Student: The target is a maltose/galactoside acetyltransferase domain-containing protein from Globisporangium ultimum: MATEKEKMLRGELYRVNSELFQEMTRARHLQRKFNDFIMCDADAKAVLKELLGSLGEDVAIRAPFRCDYGYNIHIADGVFMNFNCVLLDVCEIRIGARTMFGPNVPGLLNQKDFRPSSESRSSRALIG

The starting design is an 87-residue minibinder: SPAASLSARGSPIAIKPQRVDGERVLNVTIGPPGADADDWEPDSPDAFTISVTLDEDDRPRVRTSGAPPKDAEPDIRFAVALARSIR

Computed backbone of the complex, before any changes:
């Protein structure tokens, strides 16, 4: 009979039992500790190594960072994650080497063509 | 140069893998501009979710839900790039 953790990892319906709750609680404590660092220095990376399933070399993650379990997350070498990223790792998440993402990465947007919307307009027509 | 994934407009980003009938779907949710990751929930009605499935040839199949921006093409391109880099 599959455990709730096994059901979760398979994408089946599951309940947060005491095991999963304890694992989420542990992850939340480590996230709070990581998010208290100003810089992603060696001490901050030591916390990430305890939280995540694996952490490659030359990785930088800017706080705040949020995840559900942590141990399902595997980050390859040279990954950069800007602030305000959430990884809902109810299944395995493997981030490939040198992937860079996160909000508002400078120099990757043409500011002329991609101004933040200050007008409250919502569009539902997306597919041409 | 490394594969760069553009972020949308200063918004927080949530990534959630899902398995639907044995098929892996990567859900990329983009929060409203200015939302704080600590206070924002990915299931918020003002969030925009892009669900990406890659076939055997890495061709994307995309579904969207939630509150799309007026021009969602950059967000969709971003989500597809992430799906190719995150397994």
């Amino acid at each position: 009979m599959a455990t709730e953790k096994e059901k979760m990892l398979r994408g089946e319906l599951y309940r947060v039992n005491s095991e999963l709750f304890q694992e989420m609680t542990r992850a939340r404590h480590l996230q709070r500790k990581f998010n208290d660092f100003i810089m992603c220095d060696a001490d901050a990376k030591a916390v990430l190594k305890e939280l995540l399933g694996s952490l490659g070399e030359d990785v930088a993650i800017r706080a705040p960072f949020r995840c559900d379990y942590g141990y399902n997350i595997h980050i390859a070498d040279g990954v950069f994650m800007n602030f305000n990223c959430v990884l809902l790792d109810v299944c395995e998440i493997r981030i490939g080497a040198r992937t860079m993402f996160g909000p508002n990465v400078p120099g990757l947007l043409n500011q002329k063509d991609f101004r933040p919307s200050s007008e409250s307009r919502s569009s539902r027509a997306l597919i041409g | 140069s490394p594969a760069a994934s553009l972020s949308a407009r200063g918004s927080p980003i949530a990534i959630k893998p899902q398995r639907v009938d044995g098929e892996r779907v990567l859900n990329v949710t983009i929060g409203p501009p200015g939302a704080d990751a600590d206070d924002w929930e990915p299931d918020s009605p003002d969030a925009f979710t892009i669900s990406v499935t890659l076939d055997e040839d890495d061709r994307p199949r995309v579904r969207t839900s939630g509150a799309p921006p007026k021009d969602a093409e950059p967000d969709i391109r971003f989500a597809v790039a992430l799906a190719r880099s995150i397994r």

Where do they meet?

Tutor: Mainly along the target's strands and loops. Binder residues 13 to 17 form a strand beside target N84 to L88, a binder loop meets target R66, and the binder's C-terminal end follows target R94 to T99. All structures and binding effects here come from computed models, not measurements. Each design mutates the template, our best design so far.

Student: If I15W+F48T were the only difference, would binding stay the same?

Tutor: No, it is predicted to fall sharply, with no reliable placement on the target. I15 pairs its backbone with target V86 and L88 and rests against L87 and F101, where tryptophan may be too big. F48 has no steady target contact, but replacing it could disturb the fold.

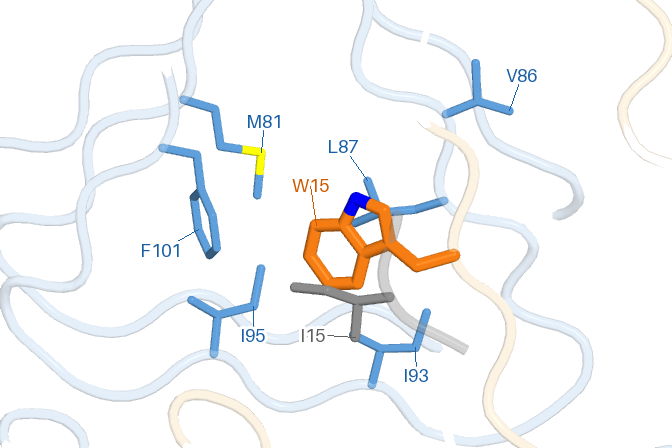
I15W near target L87, I93 and F101, with the old side chain gray, the new one orange and target residues blue. These views use one predicted model apiece and draw its polar contacts as dashes; only those that persist from model to model count as bonds in the text.

Student: Is I13T+P68H likely to gain or lose affinity?

Tutor: Likely to lose a lot, and no dependable complex emerges. I13 makes backbone hydrogen bonds with target N84 and V86 and touches G102. Threonine keeps the branching but is more polar, perhaps a poor fit. P68 makes no lasting contact.

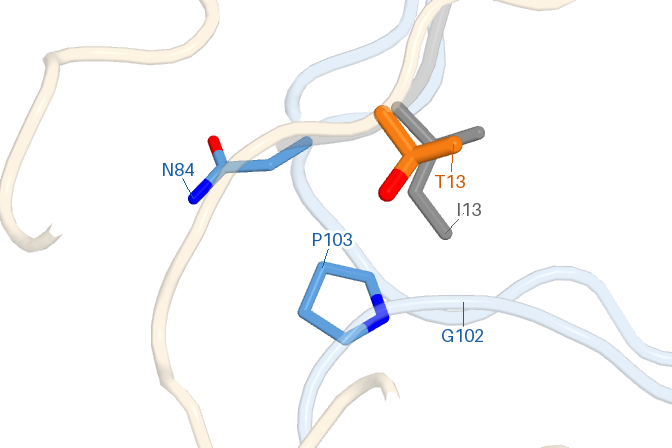
I13T overlaid on the template's complex, near target N84, G102 and P103.

Student: Should we expect S11F+P74I to improve the binder?

Tutor: No, expect a steep decline, with the docking left uncertain. S11 only grazes target P103, and the helix residue P74 has no stable contact, so the contacts don't explain it.

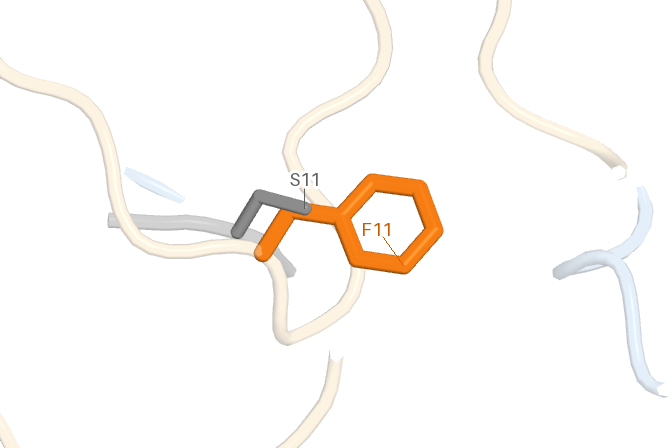
S11F overlaid on the template's complex, with no target residue close enough to draw.

Student: Would A14V+T64L+P74F help or hurt?

Tutor: Hurt badly, by prediction, leaving no trustworthy arrangement. Only A14 has a steady contact, against target V86. Valine might crowd it, but the other mutations could matter too.

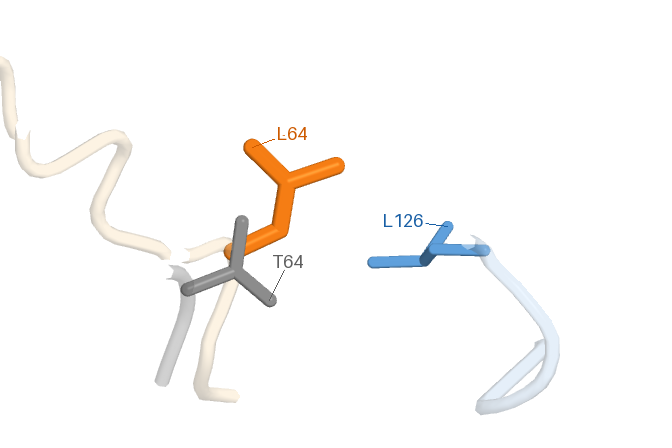
T64L overlaid on the template's complex, near target L126.

Student: Does A14P+P17H leave binding unchanged?

Tutor: No, predicted binding plunges and the binder finds no clear position. Proline at 14 could distort the pairing strand, while histidine puts a polar ring where P17 nestles against target C91 and I93.

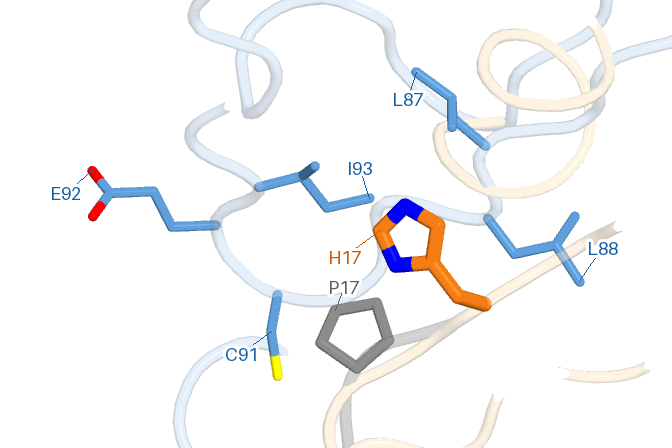
P17H overlaid on the template's complex, near target C91, E92 and I93.

Student: Tell me what K16A+P17V does to affinity.

Tutor: It lowers predicted affinity. Residue 16 still touches target L88, and residue 17 still meets C91 and I93, but the binder shifts. Lysine's long chain or proline's rigidity may help seat the strand.

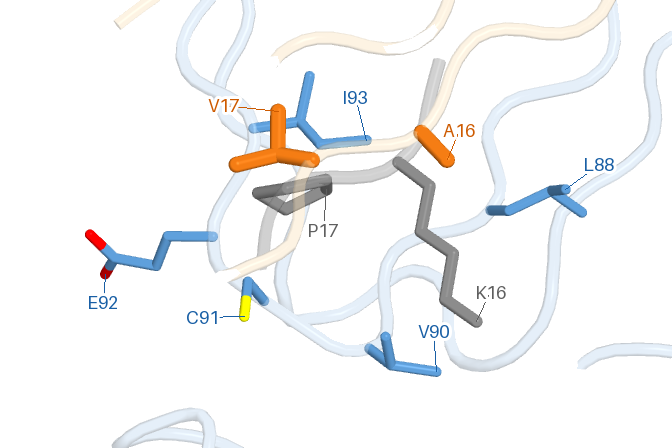
K16A+P17V near target L88, C91 and I93.

Student: With A4V+S11A alone, would binding stay the same?

Tutor: No, it is predicted to increase. A4 only brushed target L108, whereas V4 rests against T99, and valine suits a strand. A11 skims target P103 as serine did. The binder shifts and S7 loses target P103. Valine plausibly contributes, though neither mutation is isolated. Both enter the template.

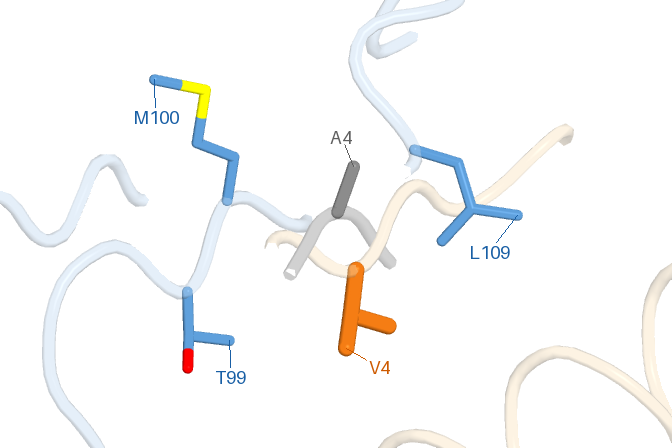
A4V near target T99, M100 and L109, with the old binder overlaid on the new complex.

Student: Is P12K+A37G likely to gain or lose affinity?

Tutor: Likely to lose heavily, with no convincing complex. Both original residues touch target N84, and A37's backbone hydrogen-bonds to R66 and N84. Lysine and glycine may leave these loops too flexible.

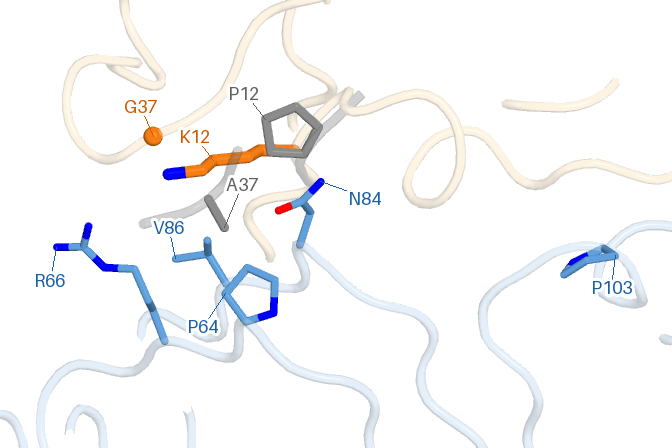
P12K+A37G near target R66, N84 and P103.

Student: Should K16W+S85I improve the binder?

Tutor: No, expect a large decline. W16 keeps the contact with target L88. I85 still touches target T99, but has no hydroxyl to hydrogen-bond with it, and the backbone bond to G96 disappears too. That suggests a small polar residue suits position 85, although tryptophan may share the blame.

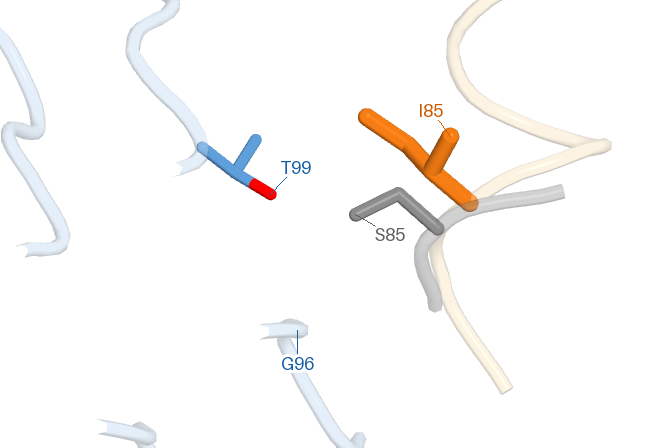
S85I near target G96 and T99.

Student: Would A3V+V4F+A11R help or hurt?

Tutor: It is predicted to hurt greatly, and the placement becomes unreliable. A3 grazes target R98 and L108, V4 meets T99, and A11 skims P103. All three grow, so crowding is possible.

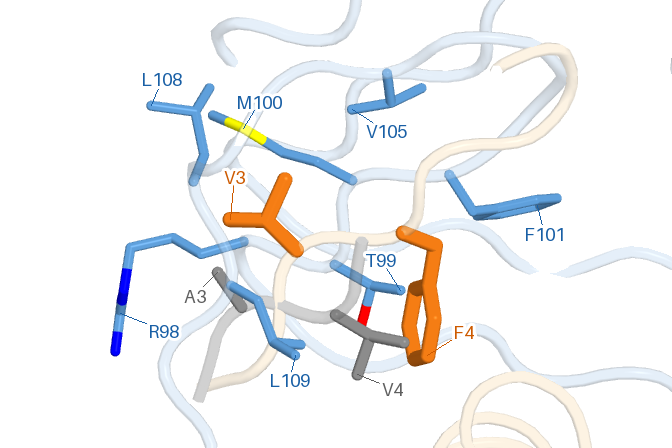
A3V+V4F overlaid on the template's complex, near target R98, T99 and L108.

Student: Does A14E+I86L leave binding unchanged?

Tutor: No, computed binding drops steeply, without a settled complex. Glutamate brings charge beside hydrophobic target V86. Leucine stays greasy but reshapes the side chain that meets target I95. Either could be responsible.

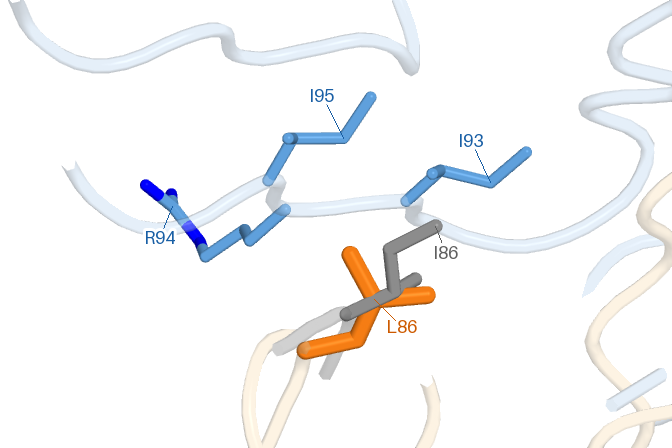
I86L near target I93, R94 and I95.

Student: What does I15E+R24K do to affinity?

Tutor: It greatly lowers predicted affinity, and no firm docking remains. Glutamate would put a charge against target L87 and F101, probably at a heavy cost. The shorter lysine may also miss R24's hydrogen bond to the backbone of target E92.

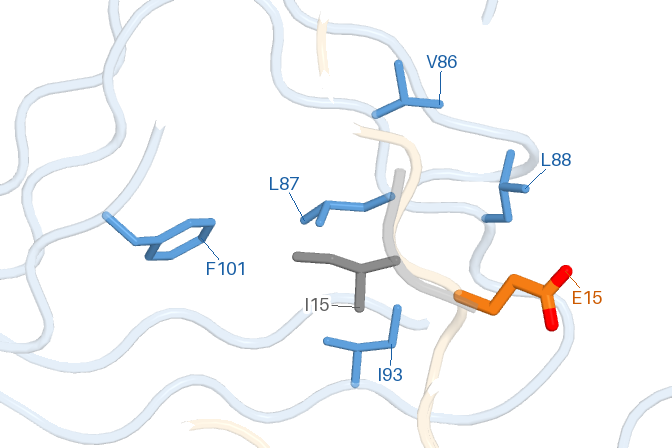
I15E overlaid on the template's complex, near target L87, I93 and F101.

Student: If only G10W+A14Y differed, would binding hold?

Tutor: No, it is predicted to decrease drastically, with the binder's position unresolved. G10 lightly touches target P103 and N104, and A14 lies against V86. Large rings may not fit, and the loop may need glycine's flexibility.

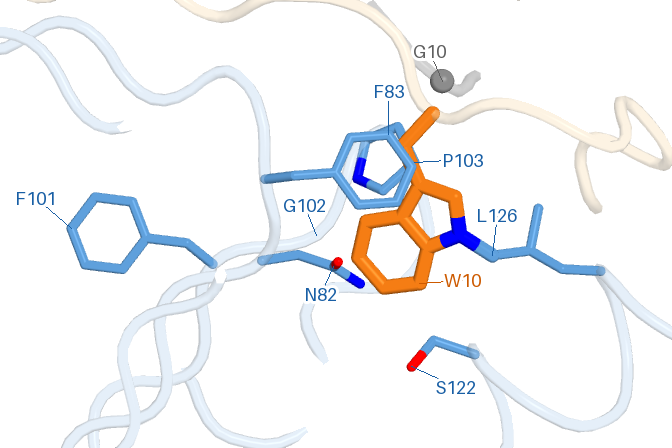
G10W near target N82, G102 and P103.

Student: Is V4F+R87M likely to gain or lose affinity?

Tutor: Likely to lose. F4 keeps target T99 and adds a backbone bond to M100. M87 removes a positive charge near target R94, but loses the backbone bond to it. The binder shifts, and R24, S85 and I86 lose interactions with target E92, G96 and I95, respectively. Those losses seem to outweigh the gains.

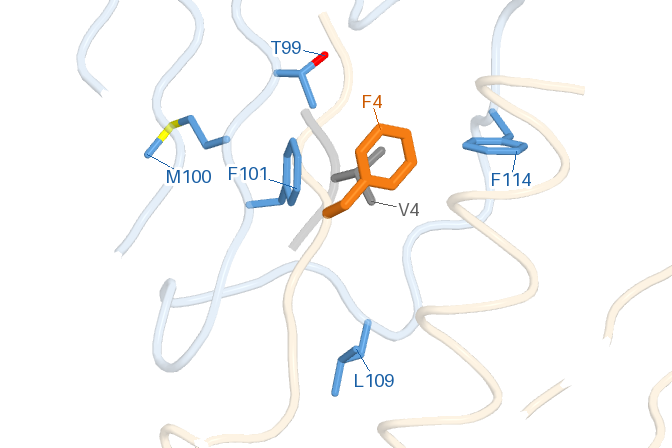
V4F near target T99, M100 and F101.

Student: Should we expect D38L+P68K to improve things?

Tutor: Yes, improvement is expected. D38 only grazed target N35, P64 and R66, while L38 settles against P64, whose nonpolar ring suits leucine. Residue 68 has no steady contact either way, so leucine is the likelier cause, though unproven. The template takes both.

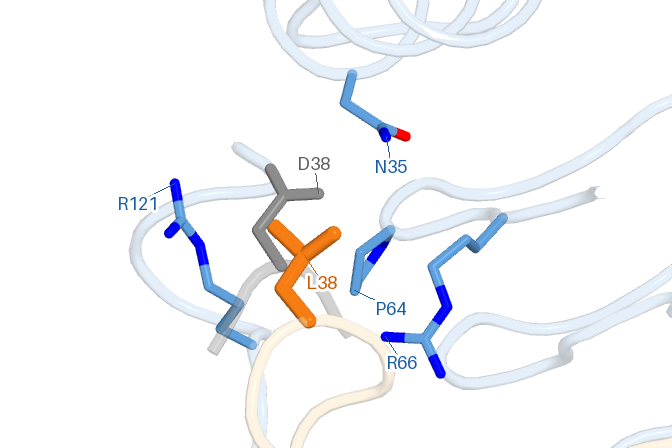
D38L near target N35, P64 and R66.

Student: Would S1G+L6Y+P74A help or hurt?

Tutor: Help, the predictions say. L6 made backbone bonds with target M100 and G102. Y6 instead lies against target F80, M100, F101, G102, N104 and L109, a largely hydrophobic patch suited to an aromatic ring. G1 gives up a backbone bond to target R98, V4 loses one to M100, and residue 74 still has no steady contact. Tyrosine's packing probably outweighs the losses, but all three mutations join the template together.

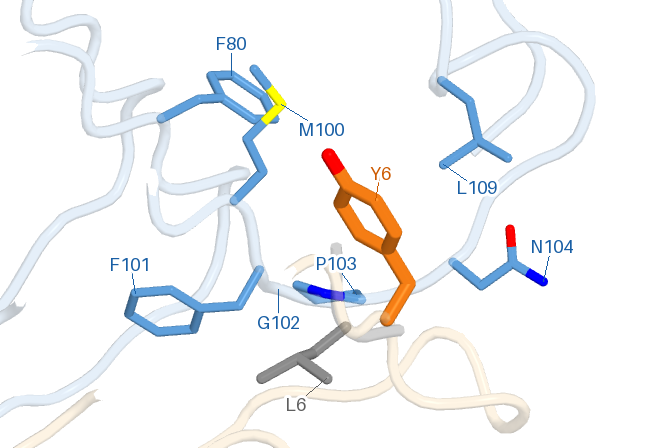
L6Y near target F80, M100, F101 and L109.

Student: Does D36E+A37Y leave binding unchanged?

Tutor: No, modelled binding goes far down. Residue 36 remains marginal. Y37 touches target P64 and R66 and keeps its backbone bond to R66, but loses N84. The binder shifts: V4 and Y6 gain backbone bonds around target M100, while R24, W40 and L82 lose target E92, R66 and F101, respectively. The ring may be prying the interface out of alignment.

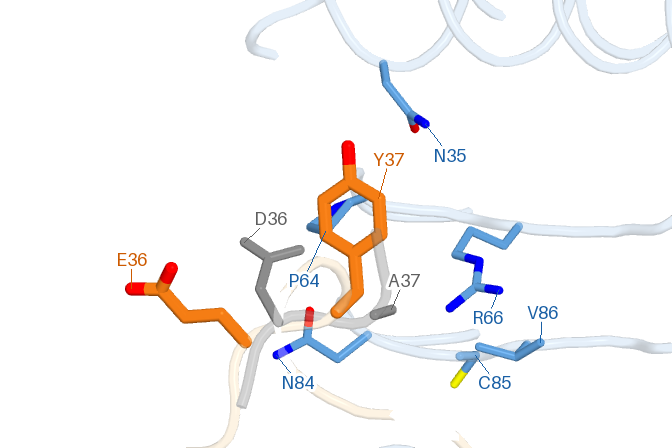
D36E+A37Y near target P64, R66 and N84.

Student: And what does I15D+A37V do to affinity?

Tutor: It sharply lowers predicted affinity, with no credible complex. Aspartate brings charge to hydrophobic target L87 and F101, and valine may distort the loop that bonds to R66 and N84.

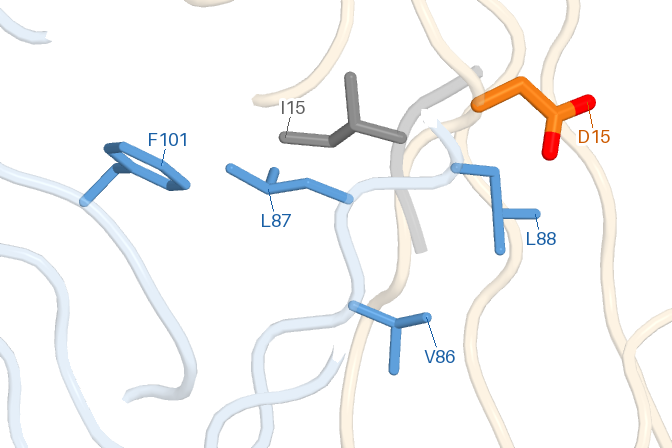
I15D overlaid on the template's complex, near target V86, L87 and F101.

Student: Which design is best overall?

Tutor: The one carrying S1G+A4V+L6Y+S11A+D38L+P68K+P74A, predicted to bind far better than the start, with a confidently modelled interface: GPAVSYSARGAPIAIKPQRVDGERVLNVTIGPPGADALDWEPDSPDAFTISVTLDEDDRPRVRTSGAKPKDAEADIRFAVALARSIR

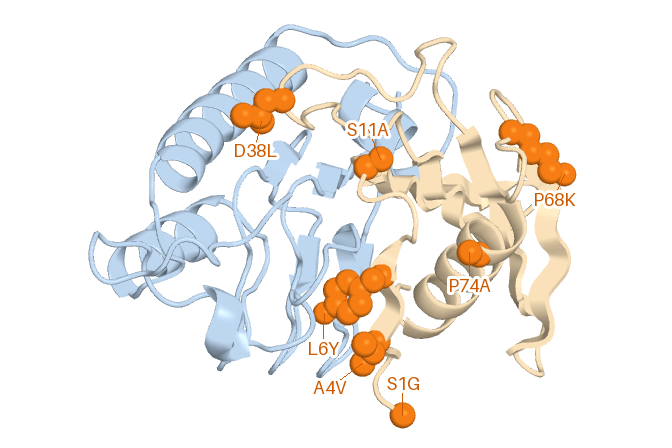
The final complex, with the target pale blue, the binder pale orange and side chains that differ from the start as orange spheres.

Student: So what does this target want from a binder?

Tutor: The predictions favor backbone pairing supported by well-fitted hydrophobic side chains. In the best design, I13 and I15 pair with target N84, V86 and L88, while A3, S5 and S7 pair with target M100, G102 and N104. Side-chain packing favors isoleucine at 15, a small residue at 14, proline at 17, valine at 4, tyrosine at 6 and leucine at 38.

They also favor keeping the polar anchors: A37 and W40 bonding to target R66 through their backbones, E41 forming a salt bridge with it, R24 reaching target E92, S85's hydroxyl meeting target T99, and R87's backbone pairing with target R94.

They disfavor charge or extra bulk at 14 and 15, proline at 14, and glycine or larger residues in place of A37. Since every design combines mutations, these preferences for individual positions remain inferences.